Side-chain swaps in a nanobody designed against a TfoX/Sxy family protein

The target was a TfoX/Sxy family protein from Pokkaliibacter, of which the sequence used here may be a single domain. Its site was a largely helical surface on which alanine, leucine and methionine lay among charged residues. The binder was a nanobody of 115 residues. Every structure and outcome described here was computed, and none was measured.

Target sequence: MALLPNLGPKSAALLAAIGITQAEQIAELGAVGVYHRLEQAGMKVSLNLLWAMAAGLQQRHWTALTASEKARLLMELEEWREWQRMSHAAADSGDT

Starting nanobody: QVQLVESGGGLVQAGGSLRLSCAASGFTIPLIFAAWYRQAPGKEREWVAAIDLVDGDIKYADSVKGRFTISRDNAKNTVYLQMNSLKPEDTAVYYCYVANDETYWGQGTQVTVSA

A model of the two together, with the target as the first chain:
């Protein structure tokens, strides 16, 4: 049973490994948020998975995403990565 | 070691043209996506143009459509941004951005358009 359109058994297993087993969880976090959590868990995932989740949430085939949509997803990913780096720097300055 | 080297920036009068280059080297996994972003002083980085290196899809931000052209030379592993009809509002640091399974930024090149 597919979790979302465009997701196969290997993708579902990676998501289950980080506790994501329902489509509603992906919808709530967003495709980029889920992708970033996979990164943080040390999973080796391709950008095709990001495309698959983003398109799947809209009931589109992943090959239908445009270059501008991909650019916006990647910029959002950079924002998540930047936020994480800033949070670690703030924690370091406060506690030791 | 992965490297991106941007060049081609500088000072130009309004109405002029510049061609930016982004030479990629050291990649063992083929790039699938490239884009140009820019950041003006006091503003957030914004997307300018993108190319999907797998299917060739190209898109531009509305503010540059018709004036800027993104292209690539696969033999040289280089992405270009031809910027025509430049306006003072185009003044910014321009960044090359490429991706495969990882994402990479260039160092940035200054473009200054004087009135």
């Amino acid at each position: 049973m597919a979790l979302l359109p465009n997701l196969g058994p290997k993708s579902a297993a990676l998501l289950a490994a980080i506790g994501i087993t329902q489509a509603e969880q992906i919808a709530e976090l967003g495709a980029v948020g889920v992708y970033h959590r996979l990164e943080q868990a040390g999973m080796k995932v391709s950008l095709n998975l990001l495309w698959a989740m983003a398109a799947g949430l809209q009931q589109r085939h992943w090959t239908a995403l445009t270059a501008s949509e991909k650019a916006r997803l990647l910029m959002e990913l950079e924002e998540w990565r930047e936020w994480q780096r800033m949070s670690h720097a703030a924690a370091d300055s406060g506690d030791t | 070691q992965v490297q991106l080297v941007e060049s081609g920036g500088g000072l130009v009068q309004a109405g002029g043209s510049l061609r930016l280059s982004c030479a990629a080297s050291g990649f063992t996994i083929p790039l699938i996506f490239a884009a140009w972003y820019r950041q003006a002083p006091g503003k957030e980085r914004e997307w300018v143009a993108a190319i999907d290196l797998v299917d060739g899809d190209i898109k531009y931000a509305d503010s540059v459509k018709g004036r800027f052209t993104i292209s690539r030379d696969n033999a040289k592993n280089t992405v270009y941004l031809q910027m025509n009809s430049l306006k003072p509002e185009d003044t910014a640091v321009y960044y090359c951005y490429v991706a495969n399974d990882e994402t990479y930024w260039g160092q940035g090149t200054q473009v200054t358009v004087s009135a």

Residues were numbered sequentially along each chain, without a standard antibody scheme. In the starting model, the nanobody's CDR1 and CDR2 loops met the stretch around target A67 and K70, its framework lay against target A71 and M75, and CDR3 reached target L74, E78 and R81. Each mutant carried one swap in the nanobody, made on the best design so far and compared with it.

The first mutant, F33T in CDR1, ranked far lower than the starting design. The phenylalanine had rested against target A67, K70, A71 and L74, whereas with threonine the nanobody could not be placed reliably. A small, polar side chain probably left this mostly nonpolar patch uncovered.

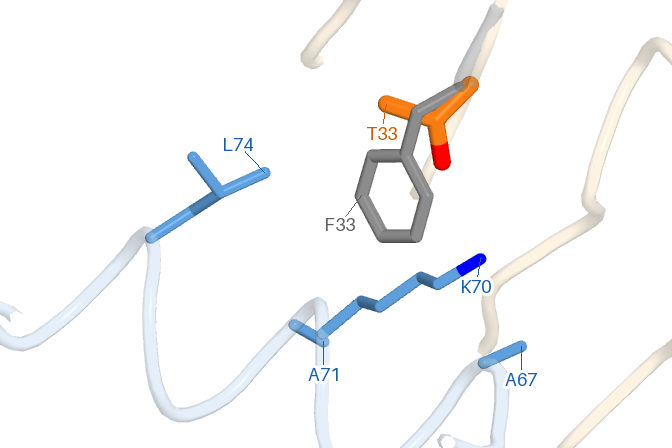
F33T laid onto the earlier pose beside target A67, K70, A71 and L74, with the old side chain gray, the new one orange and target residues blue, as in all close-ups. Only one of the repeated predictions is pictured each time, with dashes for its possible hydrogen bonds; only those that persist from model to model count as bonds in the text.

F33I, at the same position, was predicted to be very harmful. Again no dependable pose emerged to replace the ring's contacts. Since isoleucine is hydrophobic, the result suggested that nonpolar character was insufficient without the reach or flat face of the ring.

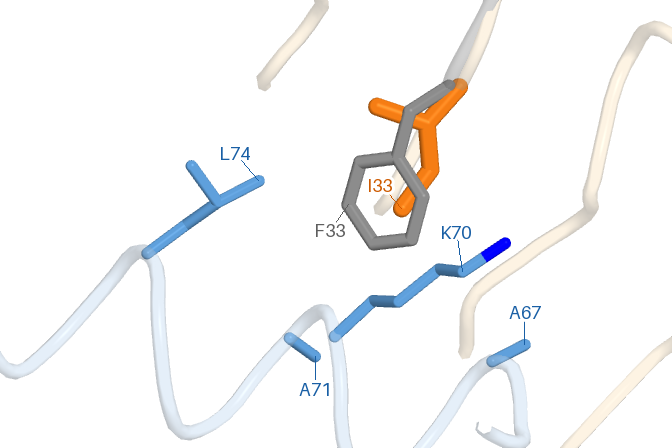
F33I laid onto the earlier pose, with target A67, K70, A71 and L74.

With V54D in CDR2, predicted affinity fell. Neither valine nor aspartate kept a steady contact with the target, although nanobody I32 lost its packing against target L47. The new charge may have disturbed the loop, which already held nanobody D52 and D57, but any effect was indirect.

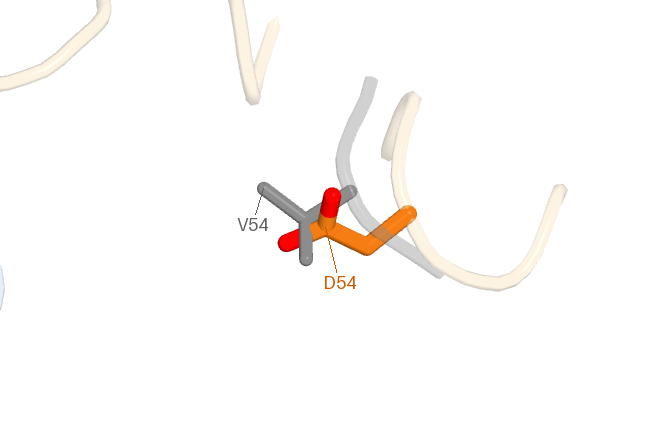
V54D, with no target residue near enough to be drawn.

The predicted effect of F33V was strongly negative. Valine, like threonine and isoleucine, left the binding mode uncertain. All three branch close to the backbone and are smaller than phenylalanine, so probably none could span the surface from target A67 to L74. F33 was retained.

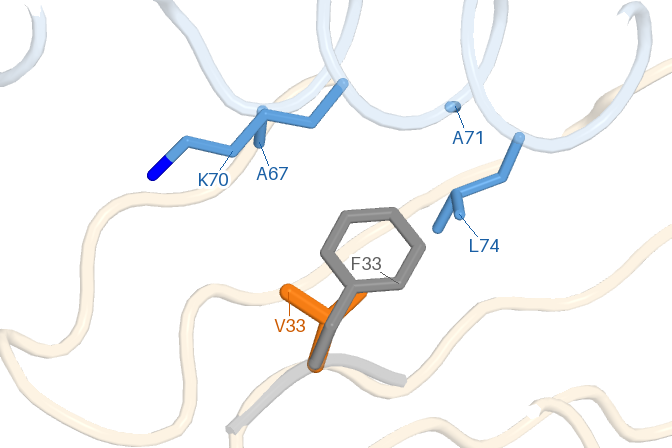
F33V laid onto the earlier pose, with target A67, K70, A71 and L74.

The CDR3 mutant E102D ranked higher and became the best design so far. The swap kept the negative charge and shortened the side chain by one methylene group. Neither residue touched the target consistently, so the contacts did not explain the gain.

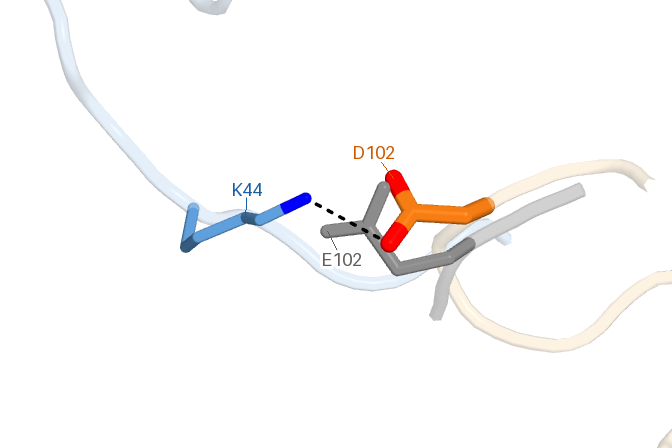
E102D, shown with target K44.

T103Y, made in CDR3 of this E102D design, was predicted to be very harmful. Threonine had formed hydrogen bonds with target E78 and R81, while the tyrosine mutant yielded no trustworthy pose. The larger side chain may have lacked room among the neighbours it had in this design.

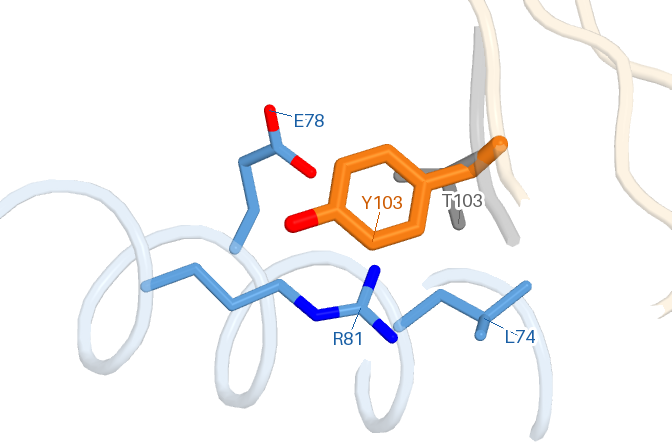
T103Y laid onto the earlier pose, with target L74, E78 and R81.

V54D was then tested with E102D present, and its predicted effect was negative. Position 54 again made no lasting contact before or after the swap. The contacts offered no cause, but valine had now been preferred in both backgrounds.

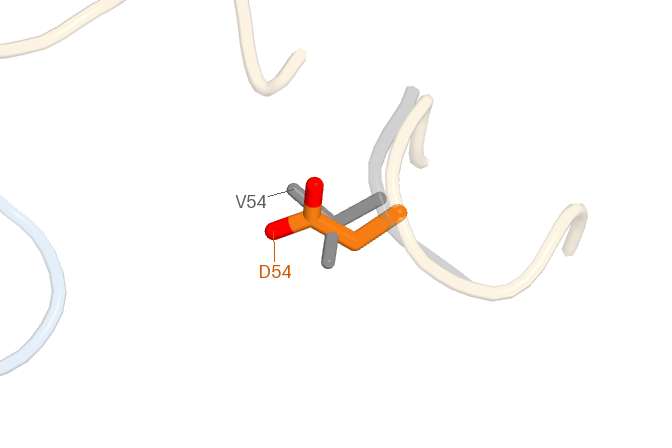
V54D in the E102D design, with no target residue within drawing range.

Predicted affinity fell with N100I in CDR3. Asparagine had only grazed target L47, and isoleucine found no steady partner. Elsewhere, nanobody D102 gained a salt bridge with target R81, and nanobody T103 gained packing on target L47 but lost its hydrogen bond to target E78. Nanobody I32 and D101 also left target L47 and S46, respectively. These shifts suggested that position 100 influenced how the loop sat.

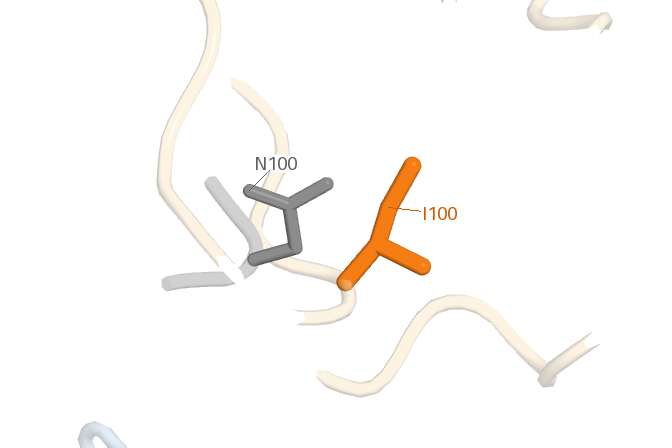
N100I, with no target residue close enough to appear.

The CDR1 swap I32R ranked far lower. Isoleucine had packed against target L47, and with arginine the model settled on no reliable arrangement. A long, charged side chain was presumably a poor partner for that leucine.

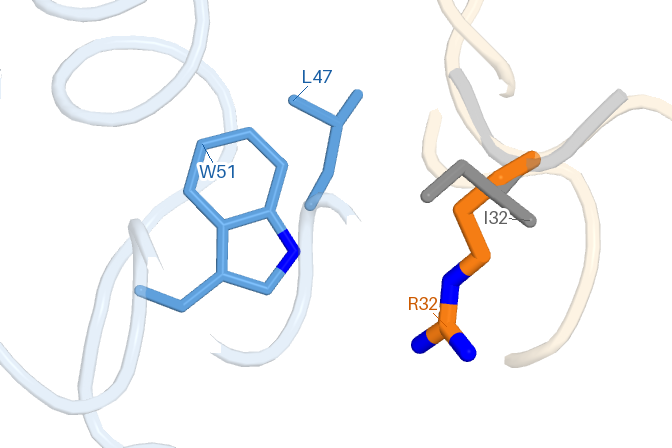
I32R laid onto the earlier pose, with target L47 and W51.

For N100W, the predicted effect was strongly negative. Tryptophan did not replace the asparagine's faint contact with target L47 with any stable one. Nanobody I32, D101 and T103 lost the same contacts as in N100I, while nanobody R45 gained packing on target M75. Both hydrophobic replacements had thus added no contact of their own, and the small, polar asparagine may simply have suited the loop better.

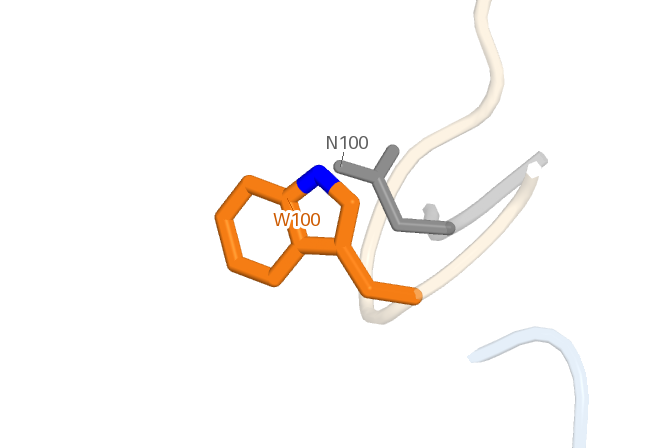
N100W, with no target residue near enough to be shown.

Y97D, at the base of CDR3, was predicted to be very harmful. In the best design so far, tyrosine lay against target L74 and M75, and the aspartate mutant could not be positioned with confidence. A carboxylate would be costly to bury against these nonpolar residues and might also be repelled by nearby target E78.

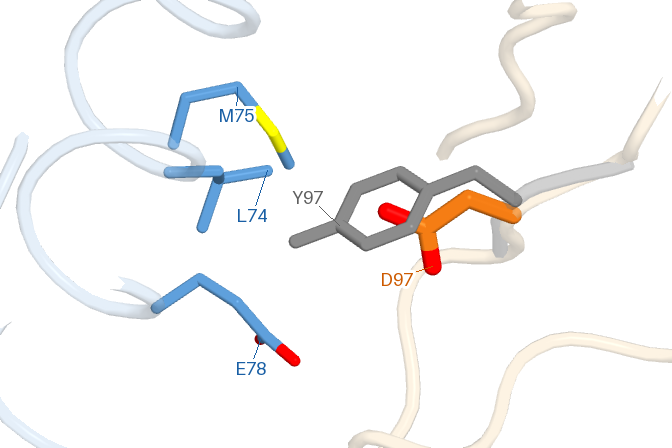
Y97D laid onto the earlier pose, with target L74, M75 and E78.

The CDR2 mutant K59L ranked lower. Lysine had run along target T66, A67 and S68, whereas leucine met target M75 and E79 in a different pose of the nanobody. Lysine, with its long chain and charged tip, probably suited this partly polar edge of the site and helped to set the orientation.

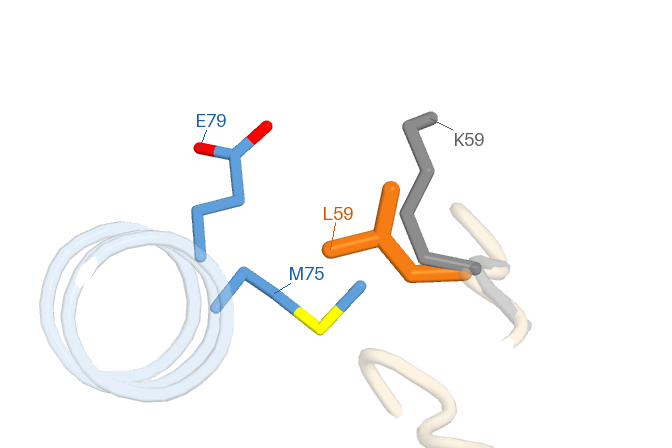
K59L with the old binder laid onto the new pose, beside target M75 and E79.

With Y97L, predicted affinity rose, and the swap was carried forward alongside E102D. Leucine kept the tyrosine's contact with target L74 but not that with M75. The framework gained packing, with nanobody Y37 on target A71, R45 on target M75 and W47 on target R72. A smaller side chain that remained nonpolar, unlike aspartate, may have let the framework settle closer. Nanobody I32, D101 and T103 lost the same contacts as in the position 100 mutants, so those losses alone did not decide an outcome.

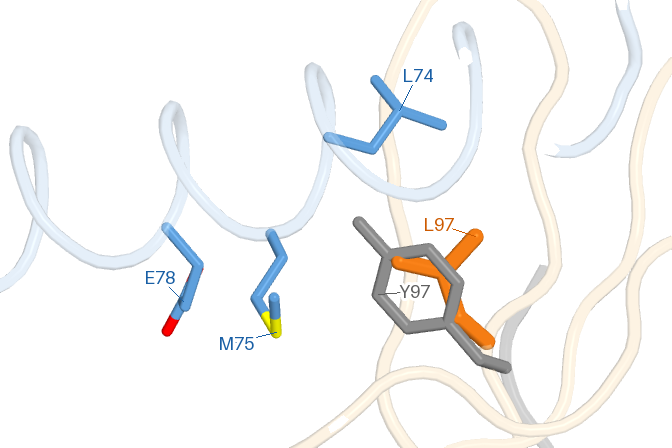
Y97L, shown with target L74, M75 and E78.

T103Y, now made on the Y97L/E102D design, was predicted to be helpful and joined the best design so far. Threonine had touched target L74 and hydrogen-bonded to R81. Tyrosine packed against target L74, L77, E78 and R81 and formed hydrogen bonds with E78, including its backbone. Nanobody D101 gained a backbone-to-backbone hydrogen bond with target L47, although nanobody D57 lost packing on target A67.

The same swap had ranked far lower when nanobody position 97 was tyrosine, and Y97L was the only difference between the two backgrounds. Both positions contacted target L74, so the smaller leucine plausibly made room for a ring at 103.

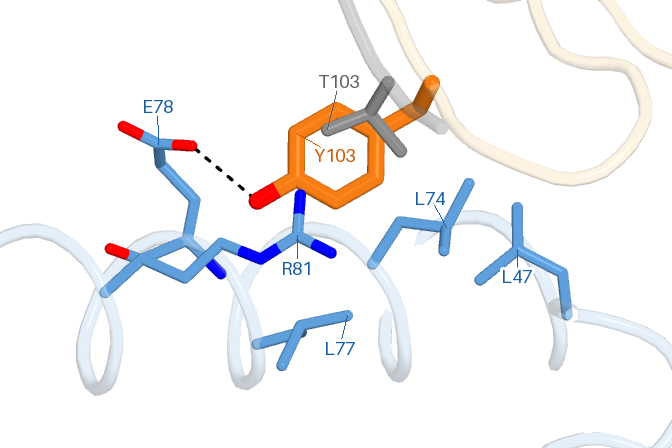
T103Y in the Y97L/E102D design, with target L47, L74, L77, E78 and R81.

The predicted effect of Y103I was negative. Isoleucine packed against target L47, L74 and R81 but gave up the tyrosine's contacts with L77 and E78. Nanobody D101 lost its backbone bond to target L47, while nanobody D57 regained packing on target A67. A purely nonpolar side chain apparently met only part of this position's needs.

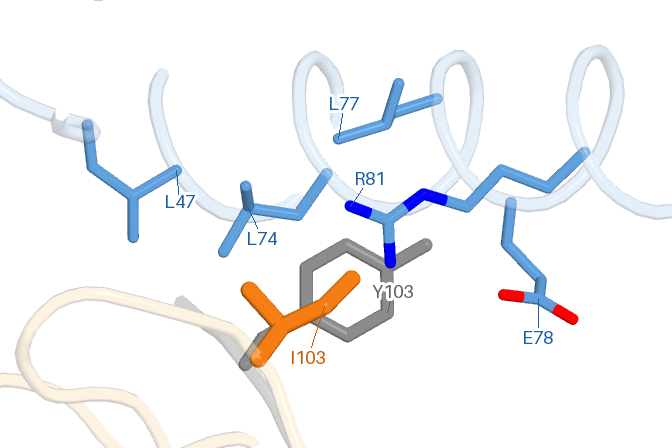
Y103I, shown with target L47, L74, L77, E78 and R81.

Predicted affinity fell sharply with Y103E. Glutamate formed a salt bridge with target R81, but it also sat close to the like charge of target E78 and lacked the ring's packing on target L74 and L77. The salt bridge seemed too little to offset the repulsion and the uncovered leucines.

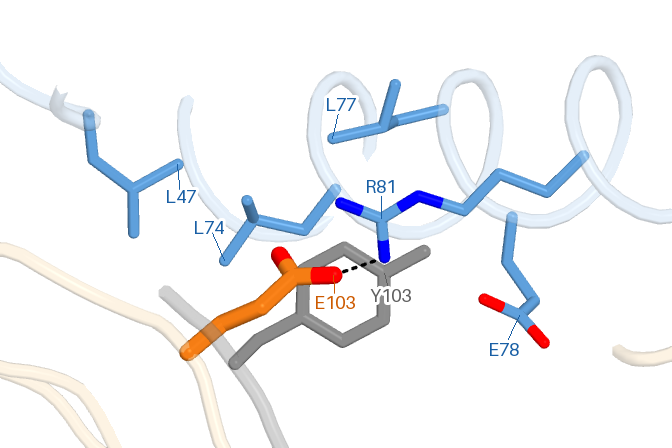
Y103E, shown with target L47, L74, L77, E78 and R81.

Y103W ranked far lower. Tryptophan still packed against target L74, L77 and R81, kept a hydrogen bond to E78 and also reached target Y35 and L47. However, the packing on target E78 and the bond to its backbone disappeared, as did the bond between nanobody D101 and target L47. The bulkier ring may have displaced the loop, though the contacts did not fully account for so large a drop.

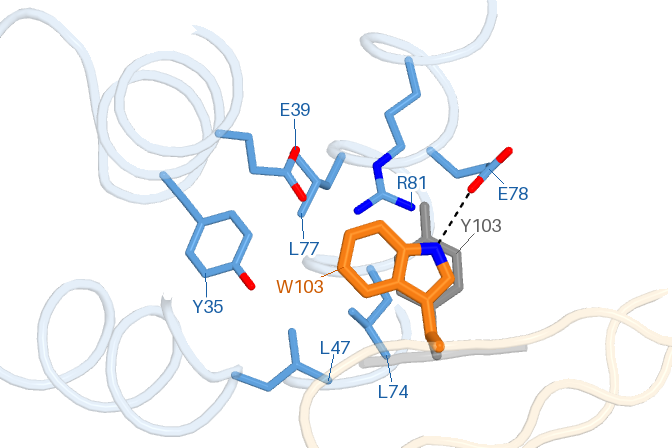
Y103W, shown with target Y35, E39, L47, L74, L77, E78 and R81.

Y103K was predicted to be harmful. Lysine formed a salt bridge with target E39 and packed on target L47 and L77, but it lost the tyrosine's hold on target L74 and E78 and approached the positive charge of R81. Nanobody D102 lost the salt bridge it had by then formed with target R81, and nanobody K59 left target T66. With target E78 and R81 both nearby, either charge at position 103 appeared to meet a repelling neighbour.

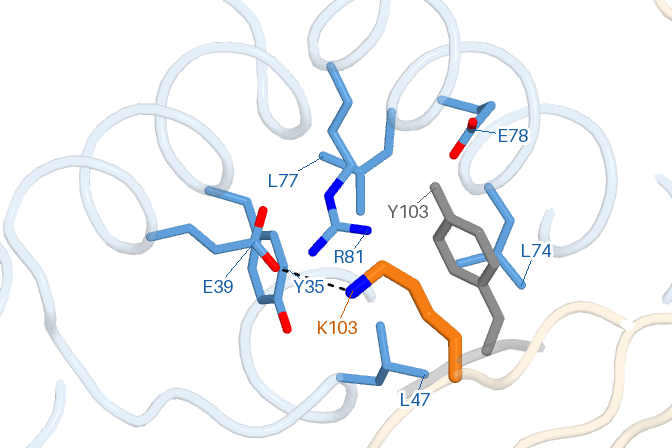
Y103K, shown with target Y35, E39, L47, L74, L77, E78 and R81.

The CDR3 swap D102R ranked lower. Aspartate had paired with target R81, whereas arginine merely brushed target L47. Reversing the charge removed that salt bridge, which was the likely cause of the decline.

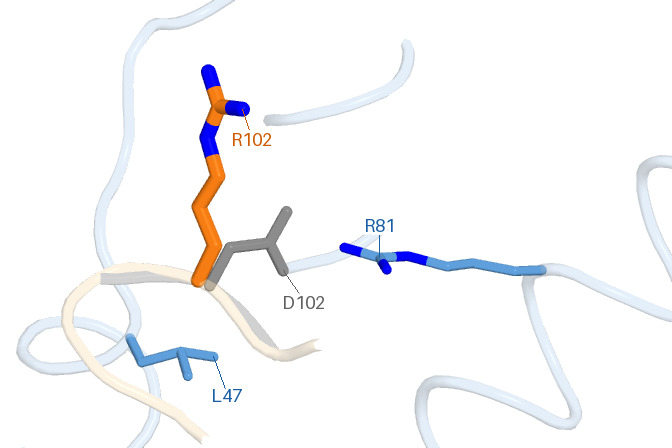
D102R, shown with target L47 and R81.

The best design overall was therefore Y97L/E102D/T103Y. It ranked far higher than the starting nanobody, and its interface was predicted with confidence.

Final nanobody: QVQLVESGGGLVQAGGSLRLSCAASGFTIPLIFAAWYRQAPGKEREWVAAIDLVDGDIKYADSVKGRFTISRDNAKNTVYLQMNSLKPEDTAVYYCLVANDDYYWGQGTQVTVSA

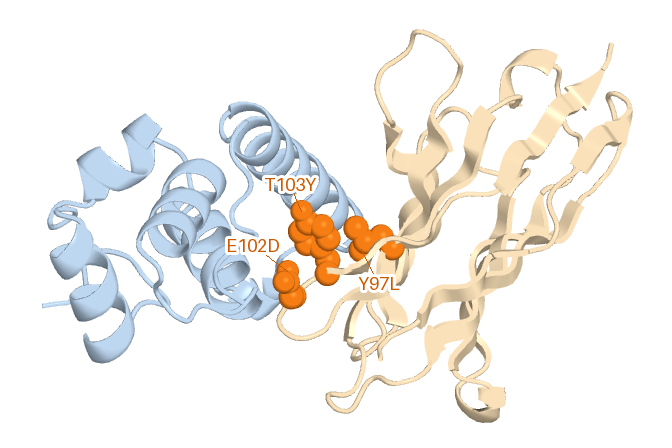
The whole final complex, with the target pale blue, the nanobody pale orange and the side chains that differ from the start as orange spheres.

Taken together, the predictions favored a binder that covered the target's nonpolar surface from A67 to L77 with closely fitting side chains. Nanobody position 33 called for phenylalanine over the smaller branched residues, and position 97 for a compact hydrophobic residue against target L74. With leucine there, position 103 did best with tyrosine, whose neutral, polar ring could both pack on the target leucines and hydrogen-bond to E78. A short acidic residue was preferred at nanobody position 102, near target R81, and lysine over leucine at 59, along target T66 to S68.

Other nanobody residues supported the final modelled interface but were never swapped. Y37, W47 and W105 lay along the target from S68 to E78, A50 and D57 met target A67, D52 paired with target K70, and D101 bonded to the backbone of target L47. Nanobody E44 remained near the like charge of target E79, with untested consequences.

The predictions argued against arginine at nanobody positions 32 and 102, aspartate at 54 and 97, and hydrophobic replacements for N100. At 103 they disfavored either charge, isoleucine and tryptophan, and they favored tyrosine only once the tyrosine at 97 had given way to leucine.